Mutations in a nanobody against a LexA family protein

The nanobody covered a set of beta strands and their adjoining loops on a LexA family protein from Turicibacter sanguinis. This surface mixed aromatic and aliphatic side chains with polar and charged ones. All structures were predicted and all changes in binding were judged by a computational model, so nothing here was measured.

Target sequence: MRTNDEIIDLIIKLKNDKNMSLSELARQTGIAKSALSRYFNKSRQFPLNKANDFAKVLNTTSEYILGFDNTNDSIAKEPTIFNAVSFPQQITVYGKVCAGNGIEAFEDPIDEITNPYHRIKGDMFALQVDGDSMNNVVRSGMYAIIQKQSLVKNGEIAVILIDNEVGMLKRFFQLDNSTVVLKPDSTNSEHKTMIFEGNDINRLKILGRYIGQVSPMENLL

Starting nanobody: DVQLVESGGGLVQPGGSLRLSCAASGFTINDYLMGWFRQAPGKEREFIGTIYIKYDIIWYAVSEKGRFTISRDNSKNTLYLQMNSLRPEDTAVYYCARLEGLGLTVNTEYWGQGTLVTVSS

Residues were numbered sequentially along each chain, not by an antibody scheme. Each mutant was made from, and compared with, the best design so far, called the parent sequence.

1. With Y52Q and T105Y, the binder's engagement with the target was predicted to be greatly impaired. In the parent sequence, CDR2 residue Tyr52 lay against target Asn154 and Phe173, while Thr105 in CDR3 only grazed target Gln174. The mutant could not be placed reliably, so lost aromatic packing and added CDR3 bulk both remained possible causes.

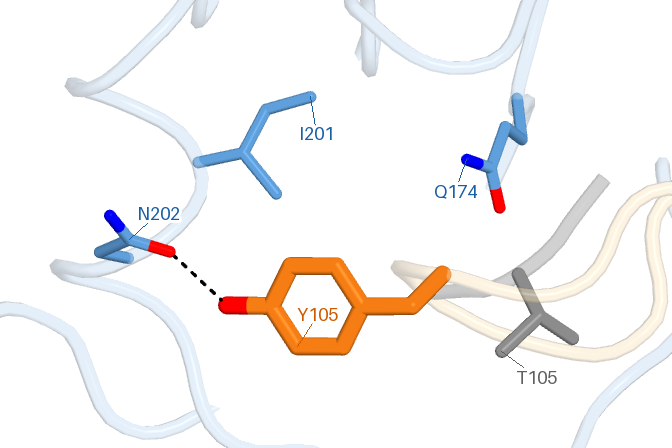
T105Y is shown near target Gln174, Ile201 and Asn202, with the old side chain gray, the new one orange and target residues blue. Each close-up shows one of several predicted models, with close polar atoms joined by dashes; the description keeps to bonds found in a majority of the models.

2. The L102V/G103A mutant's modelled grip was looser than before. In CDR3, Val102 still touched target Leu151, as leucine had. Ala103 also met Leu151 but lacked glycine's backbone hydrogen bond to target Val152. New backbone bonds from binder Leu104 and Thr105 to target Gln174 apparently did not compensate.

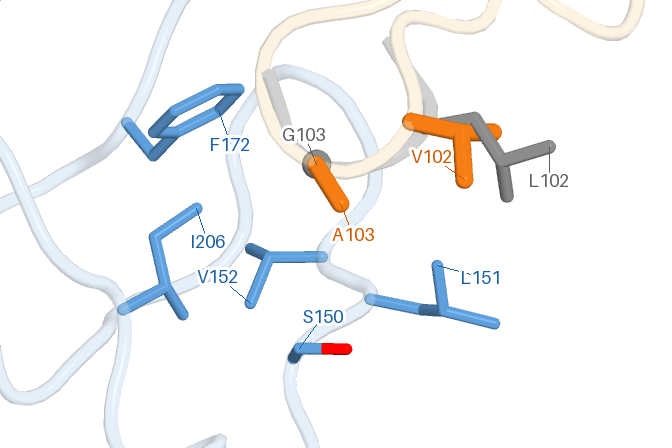
G103A and L102V are shown with target Leu151, Val152 and Phe172.

3. For L102F with L104R, predicted binding was stronger than that of the parent sequence. Binder Phe102 reached beyond target Leu151 to Val152 and Lys153. Arg104 exchanged leucine's packing against target Phe172, Ile201, Leu204 and Ile206 for hydrogen bonds to the backbone of Ile201 and Leu204, a role suited to its long, donor-rich side chain. The backbone bond to target Asn154 also passed from binder Leu99 to Gly101. Either mutation could have supplied the gain, and both were carried forward.

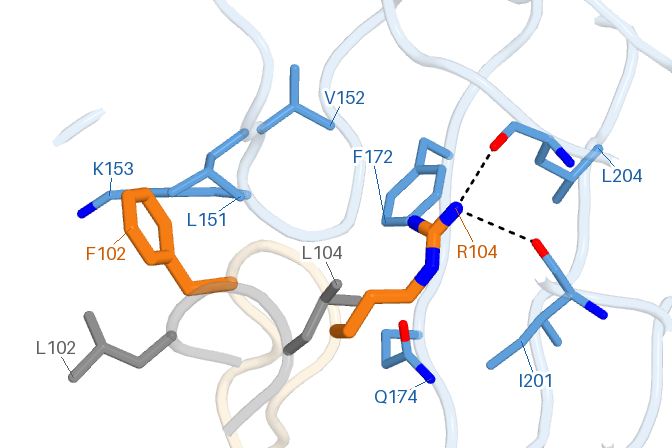
L104R and L102F are shown with target Leu151, Lys153, Ile201 and Leu204, the old binder overlaid on the new pose.

4. Y55T and W59L left the binder's computed hold much looser. In CDR2, Tyr55 had rested on target Gly155, Arg171 and Phe173, with a backbone bond to Lys183. Trp59 had covered target Leu175, Thr179, Ile195 and Glu197 and hydrogen-bonded to Thr179. No dependable pose emerged, perhaps because both aromatic rings were removed at once.

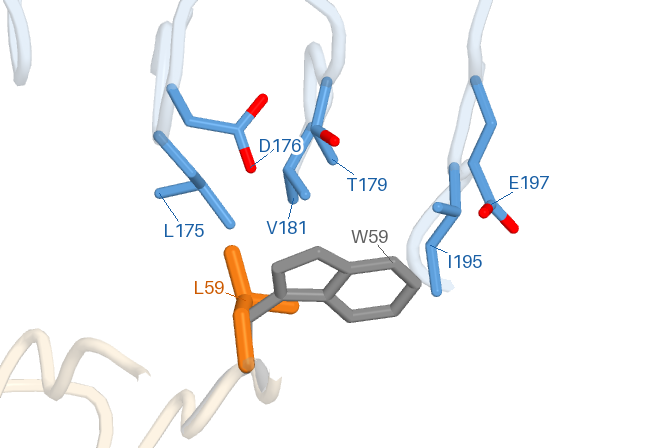
W59L is shown on the earlier design's pose, with target Leu175, Thr179, Ile195 and Glu197.

5. Taking on Y55W, W59P and E100D was expected to impair engagement severely. Binder Glu100 had only brushed target Leu48 and Lys153, whereas Tyr55 and Trp59 had been well engaged. Proline lacks a hydrogen-bond donor and can distort a strand, making it a plausible culprit, but the predicted complex was too uncertain to confirm this.

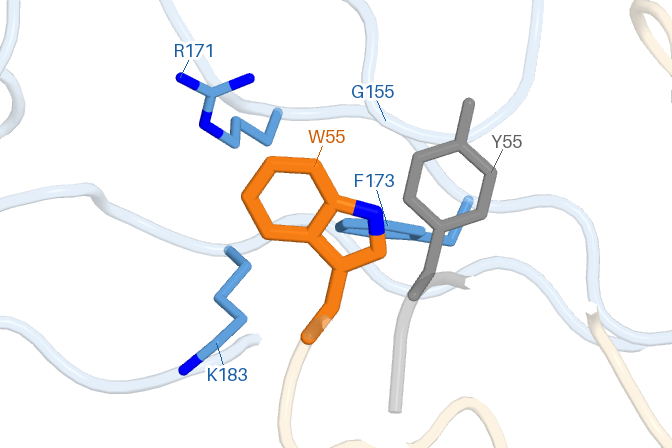
Y55W is shown with target Gly155, Arg171, Phe173 and Lys183.

6. The I57L/G103W mutant's predicted grip was tighter than before. Binder Trp103 kept glycine's backbone bond to target Val152 and laid its ring against Phe172, Val180, Leu204 and Ile206, much of the hydrophobic patch once covered by binder Leu104. Leu57 retained isoleucine's contacts with target Phe173, Leu175 and Lys183 and added Val181. Hydrogen bonds also formed from binder Trp59 to target Asp176 and from the Arg104 backbone to target Gln174. Burying more nonpolar surface probably helped, and both mutations entered the parent sequence.

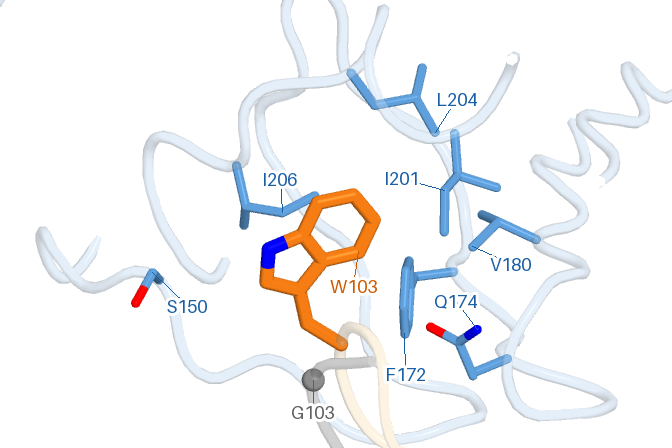
G103W is shown with target Phe172, Val180, Leu204 and Ile206.

7. For Y52T, L57S and R104T together, computed binding was far weaker than that of the parent sequence. Binder Tyr52 and Leu57 had both leaned on target Phe173, while Arg104 had touched target Ile201 and hydrogen-bonded to Asn202. The shorter replacements may have failed to reach these partners, though there was no trustworthy pose to inspect.

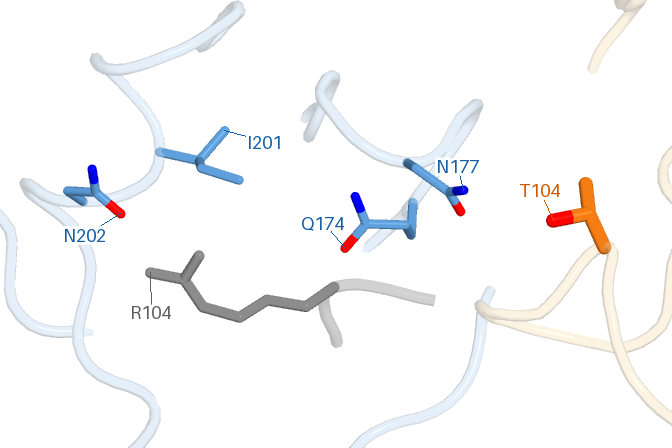
R104T is shown on the earlier design's pose, with target Gln174, Ile201 and Asn202.

8. Y55W, W59H and F102R left the modelled hold tighter. Binder His59 gave up tryptophan's contacts with target Ile195 and Glu197 but still met Leu175 and hydrogen-bonded to Asp176 and Thr179. Trp55 stayed on target Arg171 and Phe173, losing Gly155 and the bond to Lys183. Arg102, like phenylalanine, lay along target Leu151 and Lys153. Contacts were lost rather than added, so they did not explain the gain. All three mutations were kept, which suggested that Y55W had not been the main problem in mutant 5.

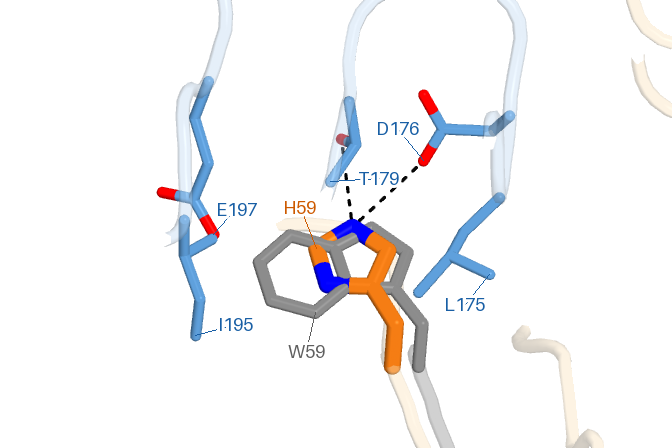
W59H is shown with target Leu175, Asp176, Thr179, Ile195 and Glu197.

9. With G101S and V106Y, engagement was predicted to be impaired. Binder Ser101 hydrogen-bonded to target Asn154 and Gln174, but glycine's backbone-to-backbone bond with Asn154 was gone. Tyr106 lay over target Leu175, Asp176 and Asn177 without valine's backbone bond to Asn177. The new contacts seemed a poor exchange for those main-chain bonds.

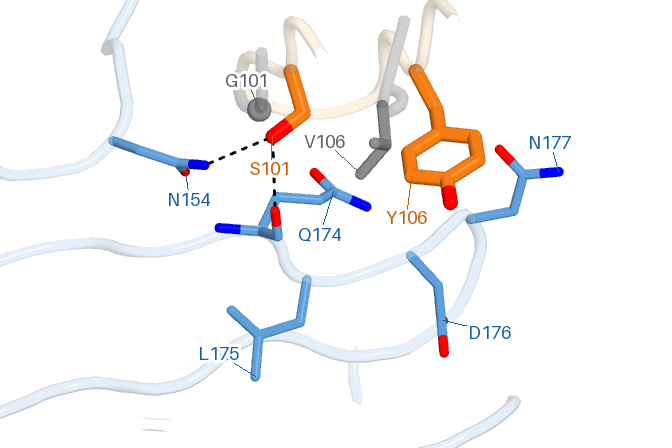
V106Y and G101S are shown with target Asn154, Gln174, Asp176 and Asn177.

10. The H59W/G101D mutant's computed grip was far looser than before. Binder Trp59 regained target Ile195 and Glu197 but lacked histidine's bond to Asp176. Asp101 still hydrogen-bonded to target Asn154, though no longer backbone to backbone. Tryptophan had served at position 59 in earlier parent sequences, so suspicion fell more on replacing Gly101, although that mutation was not tested alone.

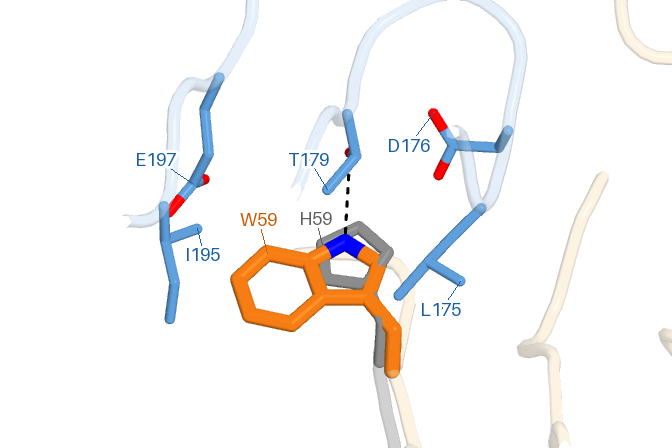
H59W is shown with target Asp176, Thr179, Ile195 and Glu197.

11. For L33G, R102G and R104W, predicted binding fell far below that of the parent sequence. Glycine removed the packing of CDR1 residue Leu33 on target Leu175, and that of binder Arg102 on target Leu151 and Lys153. Trp104 rested on target Gln174 without arginine's bonds to Gln174 and Asn202. The binder shifted, possibly because several supports had gone, and its Phe47 left target Asp176.

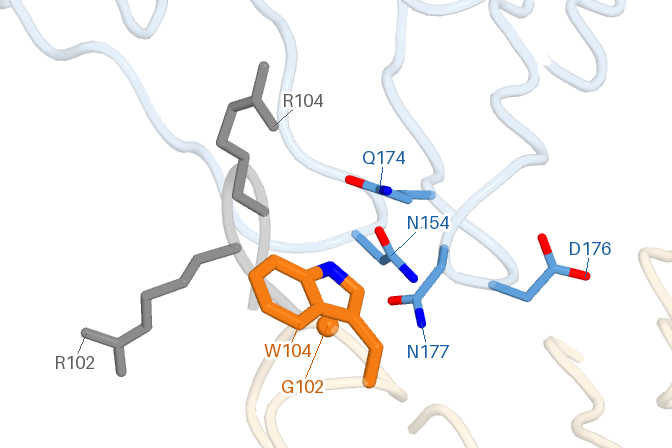
R104W and R102G are shown with target Asn154, Gln174 and Asn177, the old binder overlaid on the new pose.

12. L57V and R104S left the expected hold much looser. Binder Val57 kept target Phe173 and Leu175 but no longer reached Val181 or Lys183. Ser104 preserved the backbone bond to target Gln174 but lost arginine's bond to Asn202. Reduced reach was a likely cause, and hydrogen bonds from binder Thr50 and His59 to target Leu175 and Asp176, respectively, also disappeared.

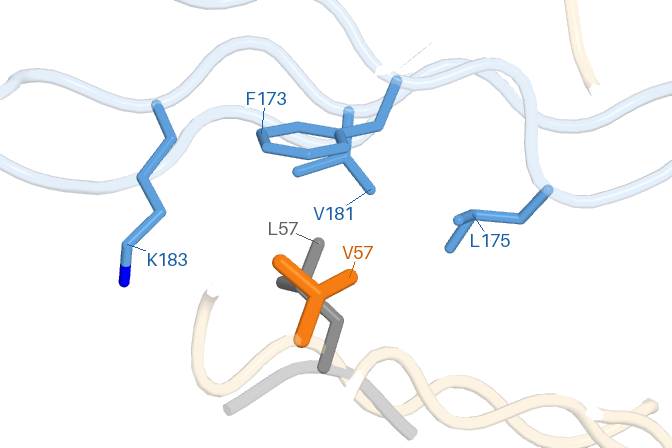
L57V is shown with target Phe173, Leu175, Val181 and Lys183.

13. Adopting T50I, G101W and R102Q was predicted to impair engagement greatly. Binder Ile50 touched target Leu175 but had no hydroxyl to bond with its backbone. Trp101 lay against target Gln174, Asp176 and Asn177 instead of pairing with the Asn154 backbone, and Gln102 lost target Leu151. Binder His59 traded its bonds to target Asp176 and Thr179 for one to Glu197. Extra packing apparently could not replace the earlier hydrogen bonds.

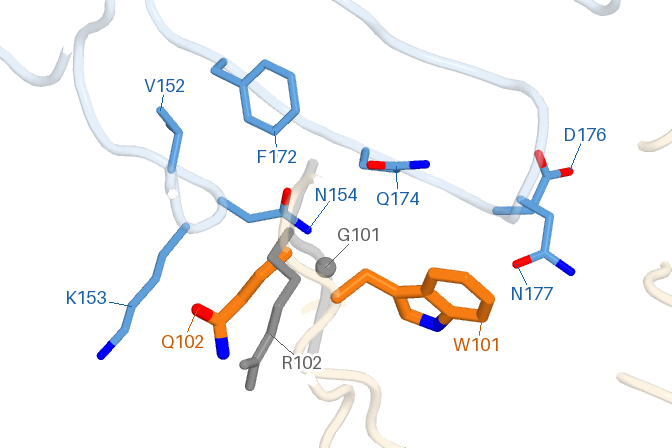
G101W and R102Q are shown with target Lys153, Asn154, Gln174 and Asp176.

14. The T50F/L57V/W103Y mutant's modelled grip was much looser than before. Binder Phe50 replaced threonine's hydrogen bond with packing on target Leu175 and Asp176, and His59 again switched to target Glu197. Val57 lost target Lys183. Tyr103 kept the bond to target Val152 but missed Val180 and Leu204. Both the altered CDR2 bonding and thinner coverage of the hydrophobic patch may have contributed.

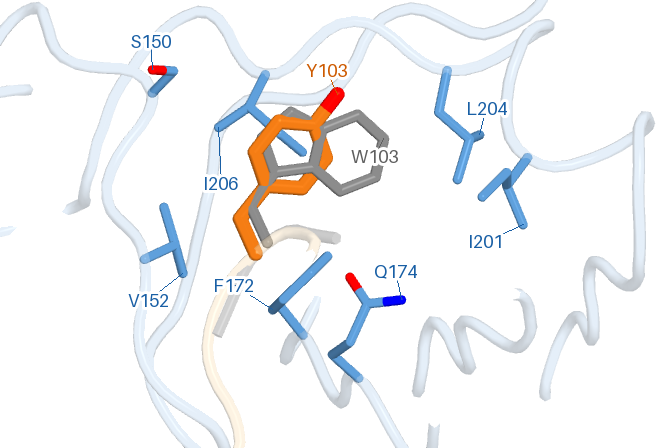
W103Y is shown with target Val152, Phe172, Leu204 and Ile206.

Mutant 8 was the best design overall, with a confidently modelled interface and predicted binding far stronger than at the start. Relative to the starting nanobody, it carried Y55W, I57L, W59H, L102R, G103W and L104R.

Final sequence: DVQLVESGGGLVQPGGSLRLSCAASGFTINDYLMGWFRQAPGKEREFIGTIYIKWDLIHYAVSEKGRFTISRDNSKNTLYLQMNSLRPEDTAVYYCARLEGRWRTVNTEYWGQGTLVTVSS

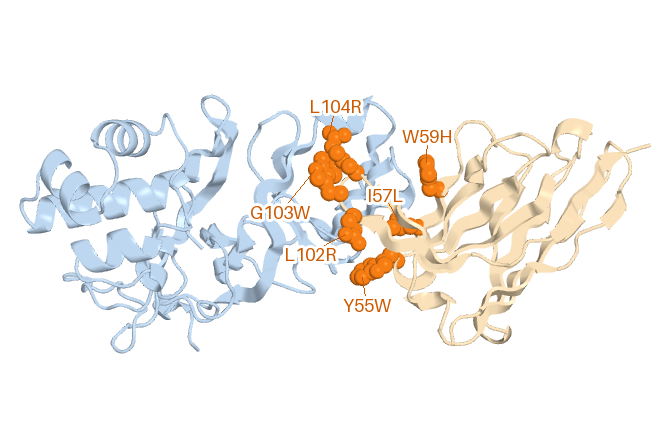
The final complex is shown with the target pale blue, the binder pale orange and side chains that differ from the start as orange spheres.

Because mutations always came in groups, preferences at single positions remained inferences. In CDR2, the predictions favored aromatics at 52 and 55 and leucine at 57 around target Phe173, with Leu33 from CDR1 helping to cover target Leu175. They also favored Thr50 bonding to the Leu175 backbone, and a hydrogen-bonding ring at 59, histidine in the best design, facing target Asp176 and Thr179.

In CDR3, the predictions favored Gly101 paired with target Asn154, a large side chain at 102 along target Leu151 and Lys153, Trp103 on the hydrophobic patch around target Phe172, and Arg104 reaching target Asn202. They argued against shortening binder residues 57, 102 and 104, stripping rings from CDR2, or enlarging residues 50, 101 and 106 at the expense of hydrogen bonds involving the backbone.